The starting design was a nanobody modelled against a hemerythrin domain-containing protein from a Pseudonocardiaceae bacterium, with its three CDR loops lying across a largely helical surface.

Target sequence: MSTLREHDLITVLSEDHRAVEQAFEQLQDRQGSSTQRSTLARDVAAALRRHAEAEERHLYPLVRRELPDGAARADRELSEHAEAERVMADLAQVGSGDERFETLVAELVGLVRNHVQEEEHELFPRLVQAVPAGTLRELGTYARQVTDSDLTPSPGRRGPV

Starting nanobody sequence: QVQLQESGGGLEQAGDSLRLSCAASGLTYRLYRIGWFRQAPGKEREFVAYIYLTISLTYYTNSVKGRFTISRDNAKNTVYLQMNSLKPEDTAVYYCARIRGANKEVTTEDADYWGQGTQVTVSS

In silico complex, binder last:
């Protein structure tokens, strides 16, 4: 039987975190050719942008609504997304043979790992306690349904954050 | 609904190459995995390789590293297994599967949708 019936929002986001971590391990072990590593870094950045969009659309509105400190917490998480985006933009301008590549990869890895640790160890458990399981399952269904048009080809396809 | 269909199997000589295809439908483009498993006569089905749908991150069983390459074509919703330097022990029915969860090391219990299989036979 498929596990898709058990994929709530927390599970969907946590699975994204594990896939990104697997990619970070490969980038930090410096495996592969310069081209393969640059491709992986670009793919990871695109995946992180999609992941951040799912959090901004589904997770942080829930955080604002359901947790006592939710507004301040969601604002902090959005700030962390913006910082990671600045690093990803810089990383896109360099190849893996550039000396700055390794510095930027290490910076991105650190930012994302810290963000993930705070979410998984503190935020997610609080939401599981505060939010009905059915609500988390419904939001997980929306978060799983990412389309080919996630690269913003037209205004209004996705709401602004 | 997820549907997977393999093609490209056949009879080859040792040392030759073969490319398998897995046509997929009903998949979302989130960080899910498609992989290949194989089953030799009289043996249990075993993992061969997987790829994530949205990043170029792959994983291979040890016996095929350096010989097999898994890849995907987003526009065609197709995953490929390029099999080079074929050996008689690669003879098996090859199955395409969607792999659930996020554990790096996978077994058949991690797969929730399967194709029908395609026969690959490698002679000496």
């Amino acid at each position: 039987m498929s596990t898709l019936r058990e994929h709530d929002l927390i599970t969907v986001l946590s699975e994204d975190h594990r896939a990104v971590e697997q990619a970070f391990e490969q980038l930090q072990d410096r495996q592969g050719s310069s081209t393969q590593r640059s491709t992986l870094a670009r793919d990871v950045a695109a995946a992180l942008r999609r992941h951040a969009e799912a959090e901004e659309r589904h997770l942080y509105p829930l955080v604002r609504r359901e947790l006592p400190d939710g507004a301040a917490r969601a604002d902090r998480e959005l700030s962390e997304h913006a910082e990671a985006e600045r690093v990803m933009a810089d990383l896109a301008q360099v190849g893996s043979g550039d000396e700055r590549f390794e510095t930027l990869v290490a910076e991105l890895v650190g930012l994302v790992r810290n963000h993930v640790q705070e979410e998984e160890h503190e935020l997610f458990p609080r939401l599981v306690q505060a939010v009905p399981a059915g609500t988390l399952r419904e939001l997980g269904t929306y978060a799983r349904q990412v389309t080919d048009s996630d690269l913003t080809p037209s205004p209004g396809r996705r709401g602004p954050v | 609904q997820v549907q997977l269909q393999e093609s490209g199997g056949g009879l080859e000589q040792a040392g030759d190459s073969l490319r398998l295809s897995c046509a997929a439908s009903g998949l979302t483009y989130r960080l899910y995995r498609i992989g290949w498993f194989r089953q030799a006569p009289g043996k249990e089905r075993e993992f061969v390789a997987y790829i994530y749908l949205t990043i170029s991150l792959t994983y291979y069983t040890n016996s095929v590293k350096g010989r097999f390459t898994i890849s995907r074509d987003n526009a065609k919703n197709t995953v490929y297994l390029q099999m080079n330097s074929l050996k008689p022990e690669d003879t098996a029915v090859y199955y395409c599967a969607r792999i659930r969860g996020a554990n790096k090391e996978v077994t058949t219990e991690d797969a929730d949708y399967w194709g029908q299989g395609t026969q690959v036979t490698v002679s000496s």

Residues are numbered sequentially along each chain, without an antibody numbering scheme. All structures and effects on binding were computed, and none was measured.

In the binder's CDR1, R30 formed a salt bridge with target D16 and a hydrogen bond to the backbone of target A143, while L31 rested against target D16, A19 and A47. In CDR2, Y50 and Y52 hydrogen-bonded to target Q22, and S56 to target D43. CDR3 contributed A102, against target R18, and K104, against target Q22. Substitutions were always made in the binder, on the best design so far, called the current lead.

The first mutant combined Y29T, Y50H and S56T, and the modelled interface deteriorated sharply. Binder Y29 had leaned on target D148, and the other two residues had bonded to target Q22 and D43. Histidine has less reach than tyrosine and threonine is bulkier than serine, so those bonds may have suffered, but no reliable pose emerged to show it.

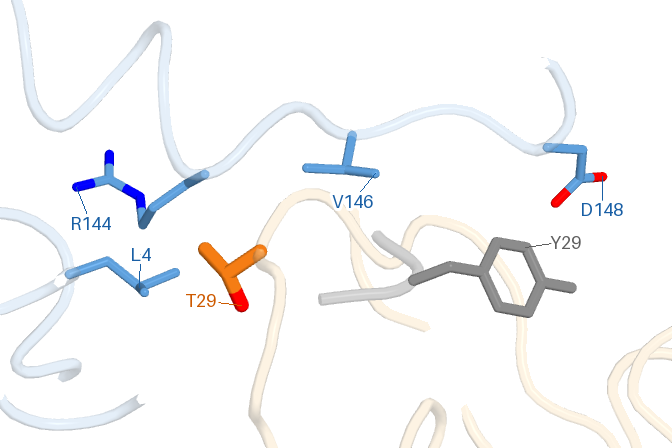
Y29T laid onto the earlier pose near target L4, R144, V146 and D148, with the old side chain gray, the new one orange and target residues blue. These views use one predicted model apiece and draw its polar contacts as dashes; the text follows the consensus of the predictions, so the two can differ.

With R30I and S56F, the modelled interface again deteriorated greatly. The binder could not be placed with confidence. Isoleucine cannot replace arginine's salt bridge to target D16, and phenylalanine has no hydroxyl to offer target D43, so either loss could have been responsible.

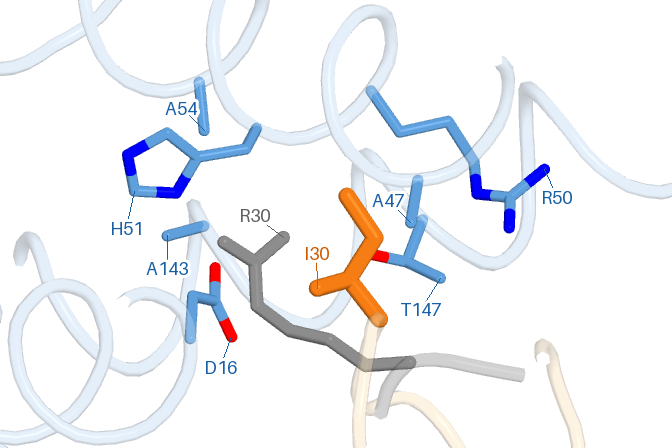
R30I with target D16, R50, H51 and A143.

L31F, G101D and Y113F together brought a large deterioration in the modelled interface. The new pose was uncertain. Phenylalanine may have crowded the leucine's site by target A19 and A47, and aspartate put a negative charge where glycine had grazed the acidic target E15. Binder Y113 had made no lasting contact.

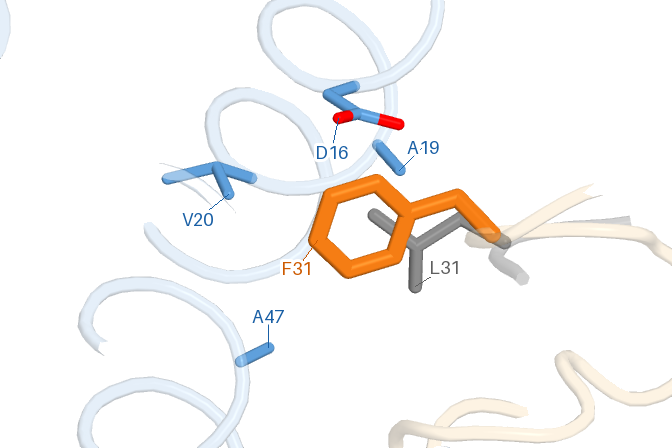
L31F with target D16, A19, V20 and A47.

The next mutant carried R30E, Y52S and L57H, and its modelled interface deteriorated severely. No dependable pose was found. Glutamate would be expected to repel target D16, which arginine had attracted. Serine also gave up the ring that lay on target A19, and histidine brought polarity where leucine had covered target Q22 and A23.

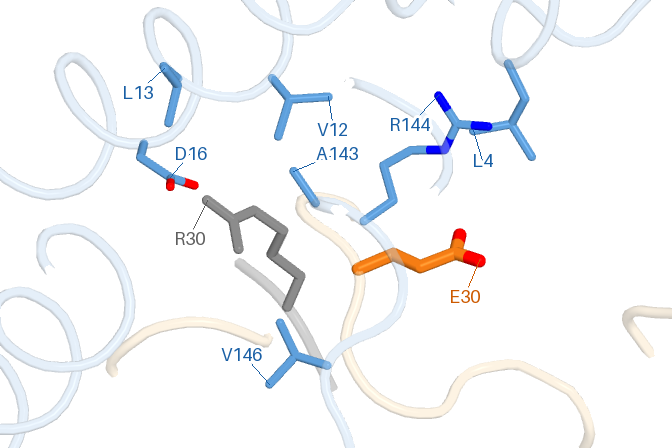
R30E laid onto the earlier pose near target V12, D16, A143 and R144.

Under I55V and A102K, the modelled interface deteriorated markedly. Valine shortened a side chain that had rested on target D43, while lysine placed a long, positive one beside target R18. Lost packing and charge repulsion are both plausible, although the pose was too uncertain to distinguish them.

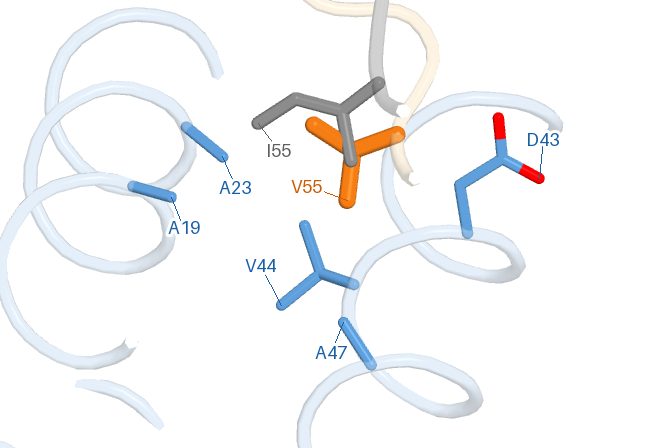
I55V with target A19, A23, D43 and A47.

A102G was tried alone, and the modelled interface improved greatly. Glycine only brushed target R18, where alanine had pressed against it, but binder Y52 gained packing with target Q22 and binder L57 with target Q26. Removing a methyl group, or freeing the CDR3 backbone, may have let CDR2 settle more closely. This mutant became the current lead.

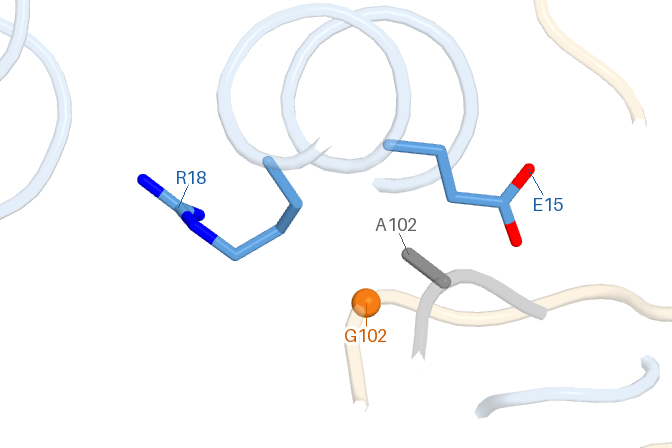
A102G with target E15 and R18.

Adding L27A, L31M and E105Y made the modelled interface deteriorate. Methionine kept the leucine's contact with target D16 but not those with A19 and A47. Binder I55 also left target A47, and binder R100 lost a hydrogen bond to target H7. Positions 27 and 105 made no lasting contact before or after, but could have altered the loops' shapes, so methionine cannot be singled out.

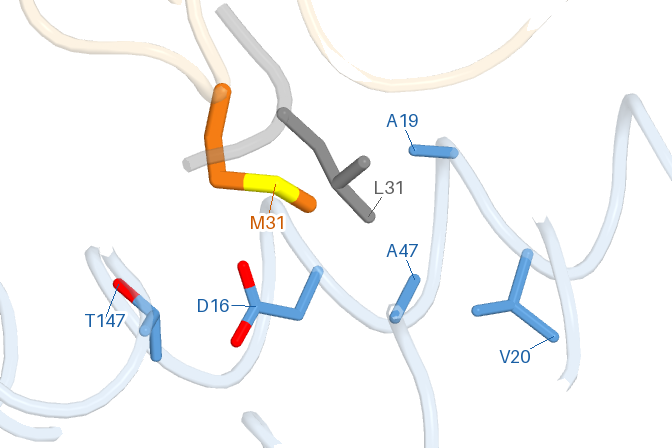
L31M with target D16, A19 and A47.

T108V left the modelled interface essentially unchanged. Neither threonine nor the similarly sized valine engaged the target from this CDR3 position. The pose shifted, for reasons the contacts do not explain, and the substitution was not kept.

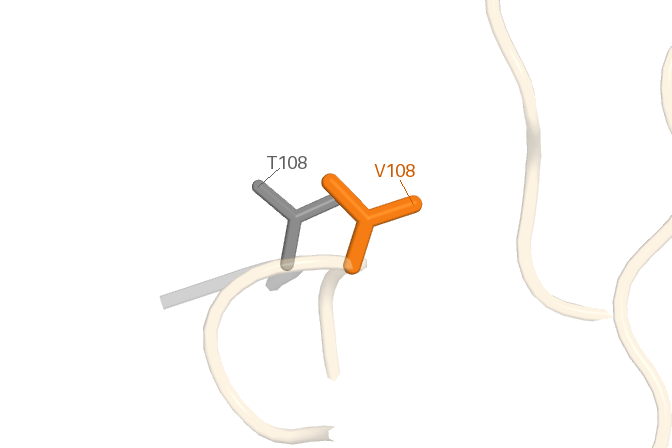
T108V, with no target residue close enough to be drawn.

When Y32Q, Y52G and S56F were combined, the modelled interface deteriorated heavily. Binder Y32 had only skimmed target E15 and R144, whereas Y52 had lain against target A19 and Q22 and S56 had bonded to target D43. The two CDR2 substitutions therefore seem the likelier causes, though the pose was unresolved.

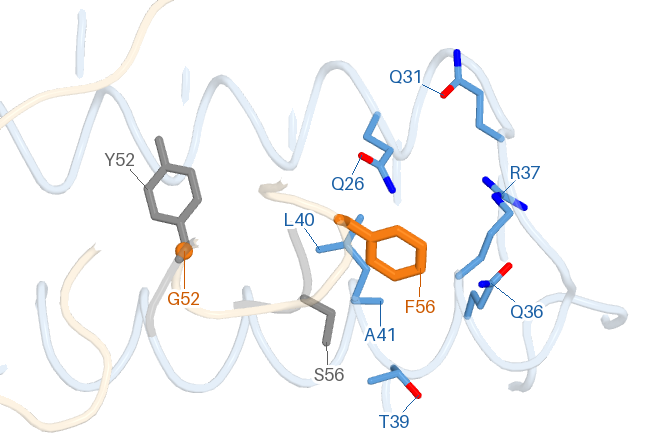
S56F and Y52G laid onto the earlier pose near target Q26, T39 and L40.

Y32D, T54I and D112K also caused the modelled interface to deteriorate, though less severely. Aspartate dropped the tyrosine's faint contacts. Isoleucine lay against target L151, whereas threonine had lightly touched target D43 and R50, and position 112 made no stable contact either way. Binder I55 lost target A47, which may have offset the new hydrophobic contact.

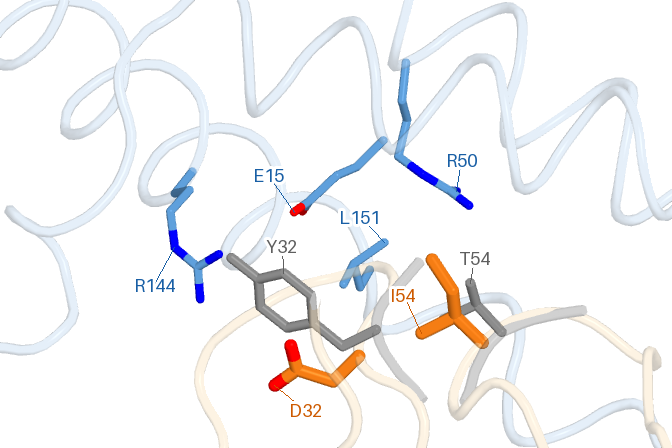
T54I and Y32D with target E15, R50, R144 and L151.

With L31M, Y32S and L53R, the modelled interface improved. This time methionine retained both target D16 and A19. Serine made no lasting contact, and arginine just reached target L151. Binder R30 gained a backbone-to-backbone hydrogen bond with target R144, and binder Y50 took over packing against target Q22 from Y52. The extra bond may have helped, but no substitution can be credited alone. All three entered the current lead.

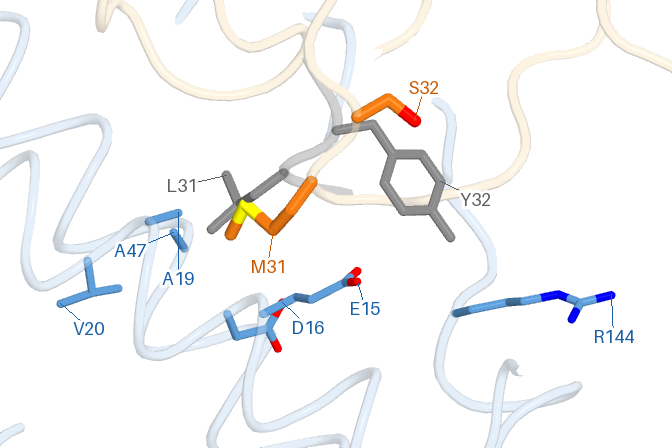
L31M and Y32S with target E15, D16, A19 and R144.

N103P and A111V came next, and the modelled interface improved further. Proline lightly touched target R18, which asparagine had not engaged, while position 111 remained without a stable contact. Binder M31 gained target E15, and binder Y50 lost its packing against target Q22. Proline restricts the backbone and may have steadied CDR3, although these small contact changes do not settle the cause. Both substitutions were carried forward.

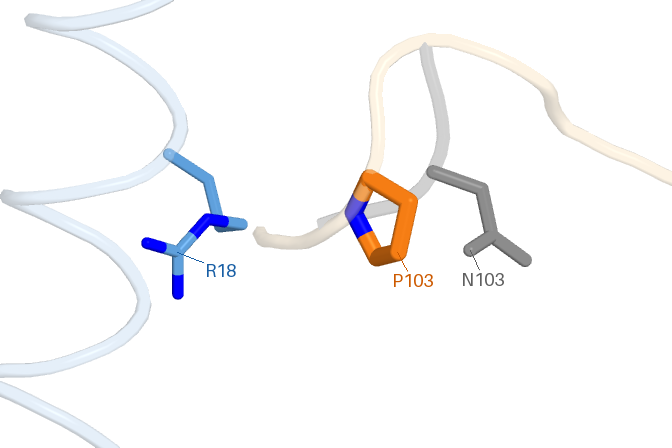
N103P with target R18.

Y59W made no appreciable difference to the modelled interface. The larger ring grazed target Q26 as well as Q22, and binder T58 gained a backbone hydrogen bond to Q26. These peripheral additions apparently counted for little, and the current lead kept its tyrosine.

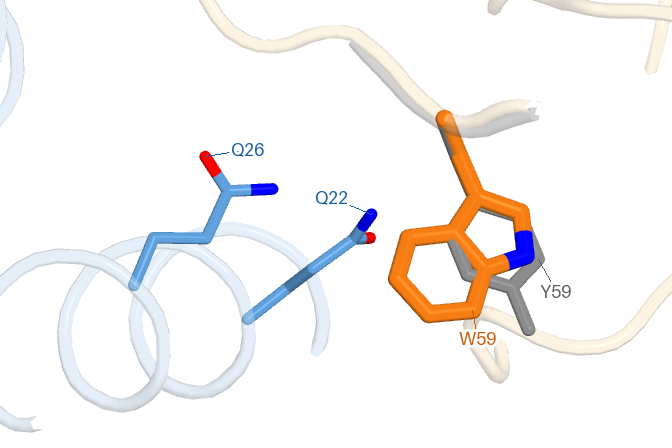
Y59W with target Q22 and Q26.

Pairing Y50M with S56G made the modelled interface deteriorate steeply. Neither new residue has a hydroxyl, and their predecessors' hydrogen bonds to target Q22 and D43 disappeared. The pose moved, separating binder N74, R100 and K104 from target L151, L4 and Q22, respectively. New contacts from binder R30 to target T147 and binder G102 to target Q22 did not compensate, suggesting that the lost bonds had helped position the whole nanobody.

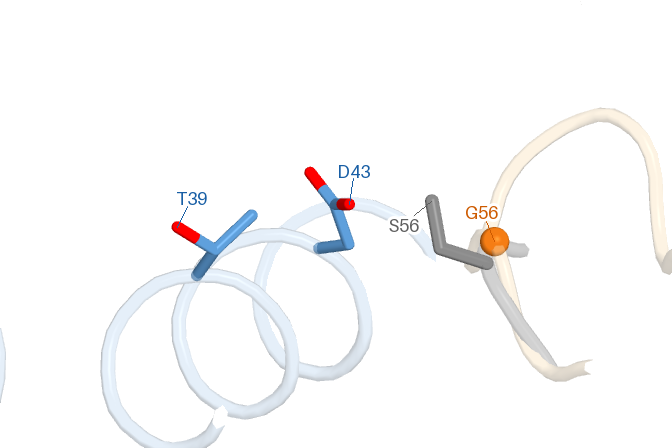
S56G with target T39 and D43.

A mutant bearing R30V, I55K and S56L showed another large deterioration of the modelled interface. It had no trustworthy pose. Valine and leucine removed the polar groups facing target D16 and D43, while lysine put a charge where isoleucine had rested on target D43 and A47. Any attraction between that lysine and D43 was apparently insufficient.

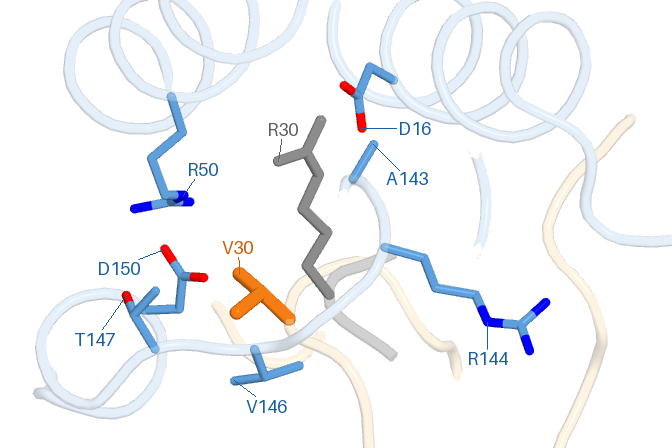
R30V laid onto the earlier pose near target D16, A143, R144 and V146.

After Y29L, Y50N and Y59H, the modelled interface deteriorated substantially, by a wide margin against the current lead. The binder's placement was uncertain. Leucine removed the ring lying against target H7 and R144, and asparagine may have been too short to preserve Y50's bond to target Q22. Binder Y59 had only brushed that glutamine.

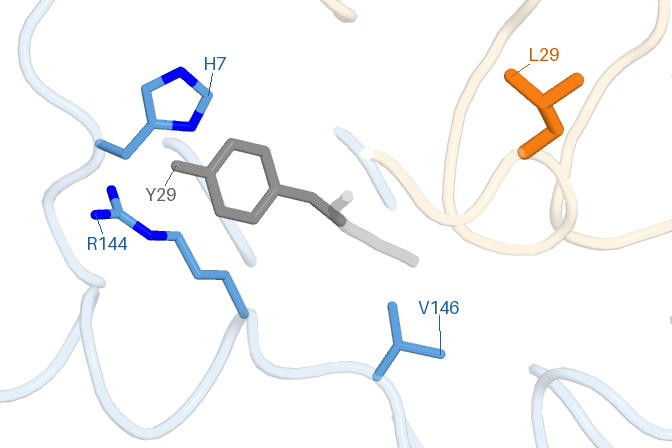
Y29L laid onto the earlier pose near target H7, R144 and V146.

T28V, G101S and P103R led to a sharp deterioration in the modelled interface. Yet valine gained a backbone-to-backbone hydrogen bond with target V146, and serine turned a faint contact with target E15 into packing and a hydrogen bond to its backbone. Arginine lost proline's light touch on target R18. The contacts do not explain so large a decline, though replacing glycine and proline may have disturbed the shape of CDR3.

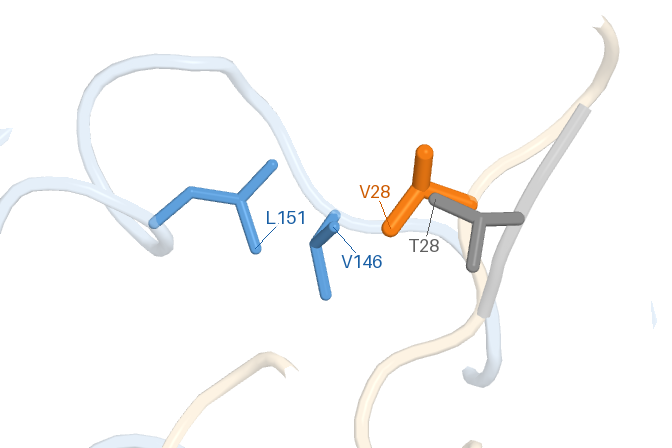
T28V with target V146 and L151.

With Y29D, M31Y and T54E, the modelled interface deteriorated. Aspartate formed a salt bridge with target R144, and glutamate one with target R50. The new tyrosine kept target D16 and A19, left E15, and both touched A47 and bonded to its backbone. However, Y29's ring contact with target H7 was gone, as were binder N74's bond to target L151 and binder R100's contact with target L4. Exposed salt bridges compete with water and may not have repaid those losses.

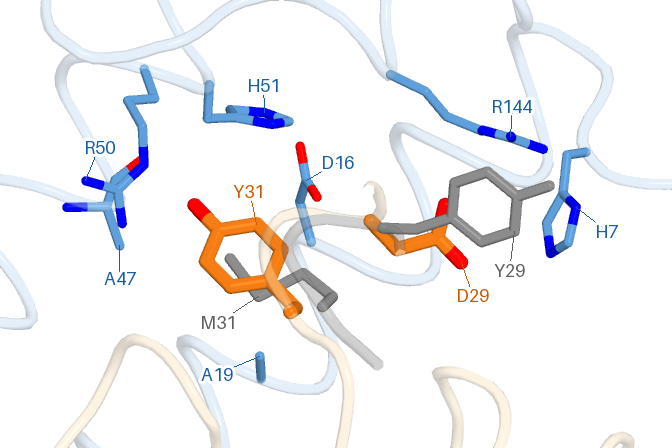
M31Y and Y29D with target H7, D16, A19, A47 and R144.

The best design overall was therefore the lead carrying L31M, Y32S, L53R, A102G, N103P and A111V. Its modelled interface was greatly improved over the start and was predicted with confidence.

Final nanobody sequence: QVQLQESGGGLEQAGDSLRLSCAASGLTYRMSRIGWFRQAPGKEREFVAYIYRTISLTYYTNSVKGRFTISRDNAKNTVYLQMNSLKPEDTAVYYCARIRGGPKEVTTEDVDYWGQGTQVTVSS

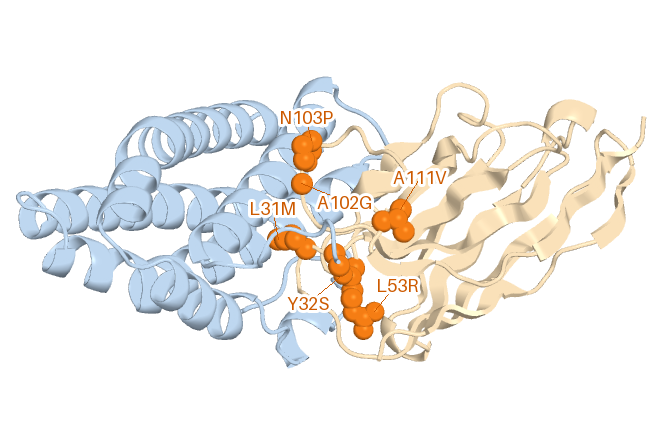
The final complex, with the target pale blue, the binder pale orange and side chains that differ from the start as orange spheres.

For this target, the predictions favor a binder that satisfies D16, Q22 and D43 with well-placed polar groups. That means arginine at binder position 30 for D16, tyrosines at 50 and 52 for Q22, and a small serine at 56 for D43. Every mutant that altered one of these deteriorated greatly, although always with other substitutions present. Around them, the predictions favor methionine or leucine at 31 over target A19, isoleucine at 55 against target D43 and A47, leucine at 57 along target Q22, A23 and Q26, and tyrosine at 29 against target H7 and R144.

In CDR3, glycine at 102, beside target R18, gave the only gain traceable to a single substitution. Proline at 103 belonged to an improved pair, and K104 ended in a salt bridge with target E25. The predictions argue against stripping the central polar groups, and more tentatively against aromatic rings at 31 or positive charges next to target R18. They gave no reward for trading established contacts for new salt bridges at the edge.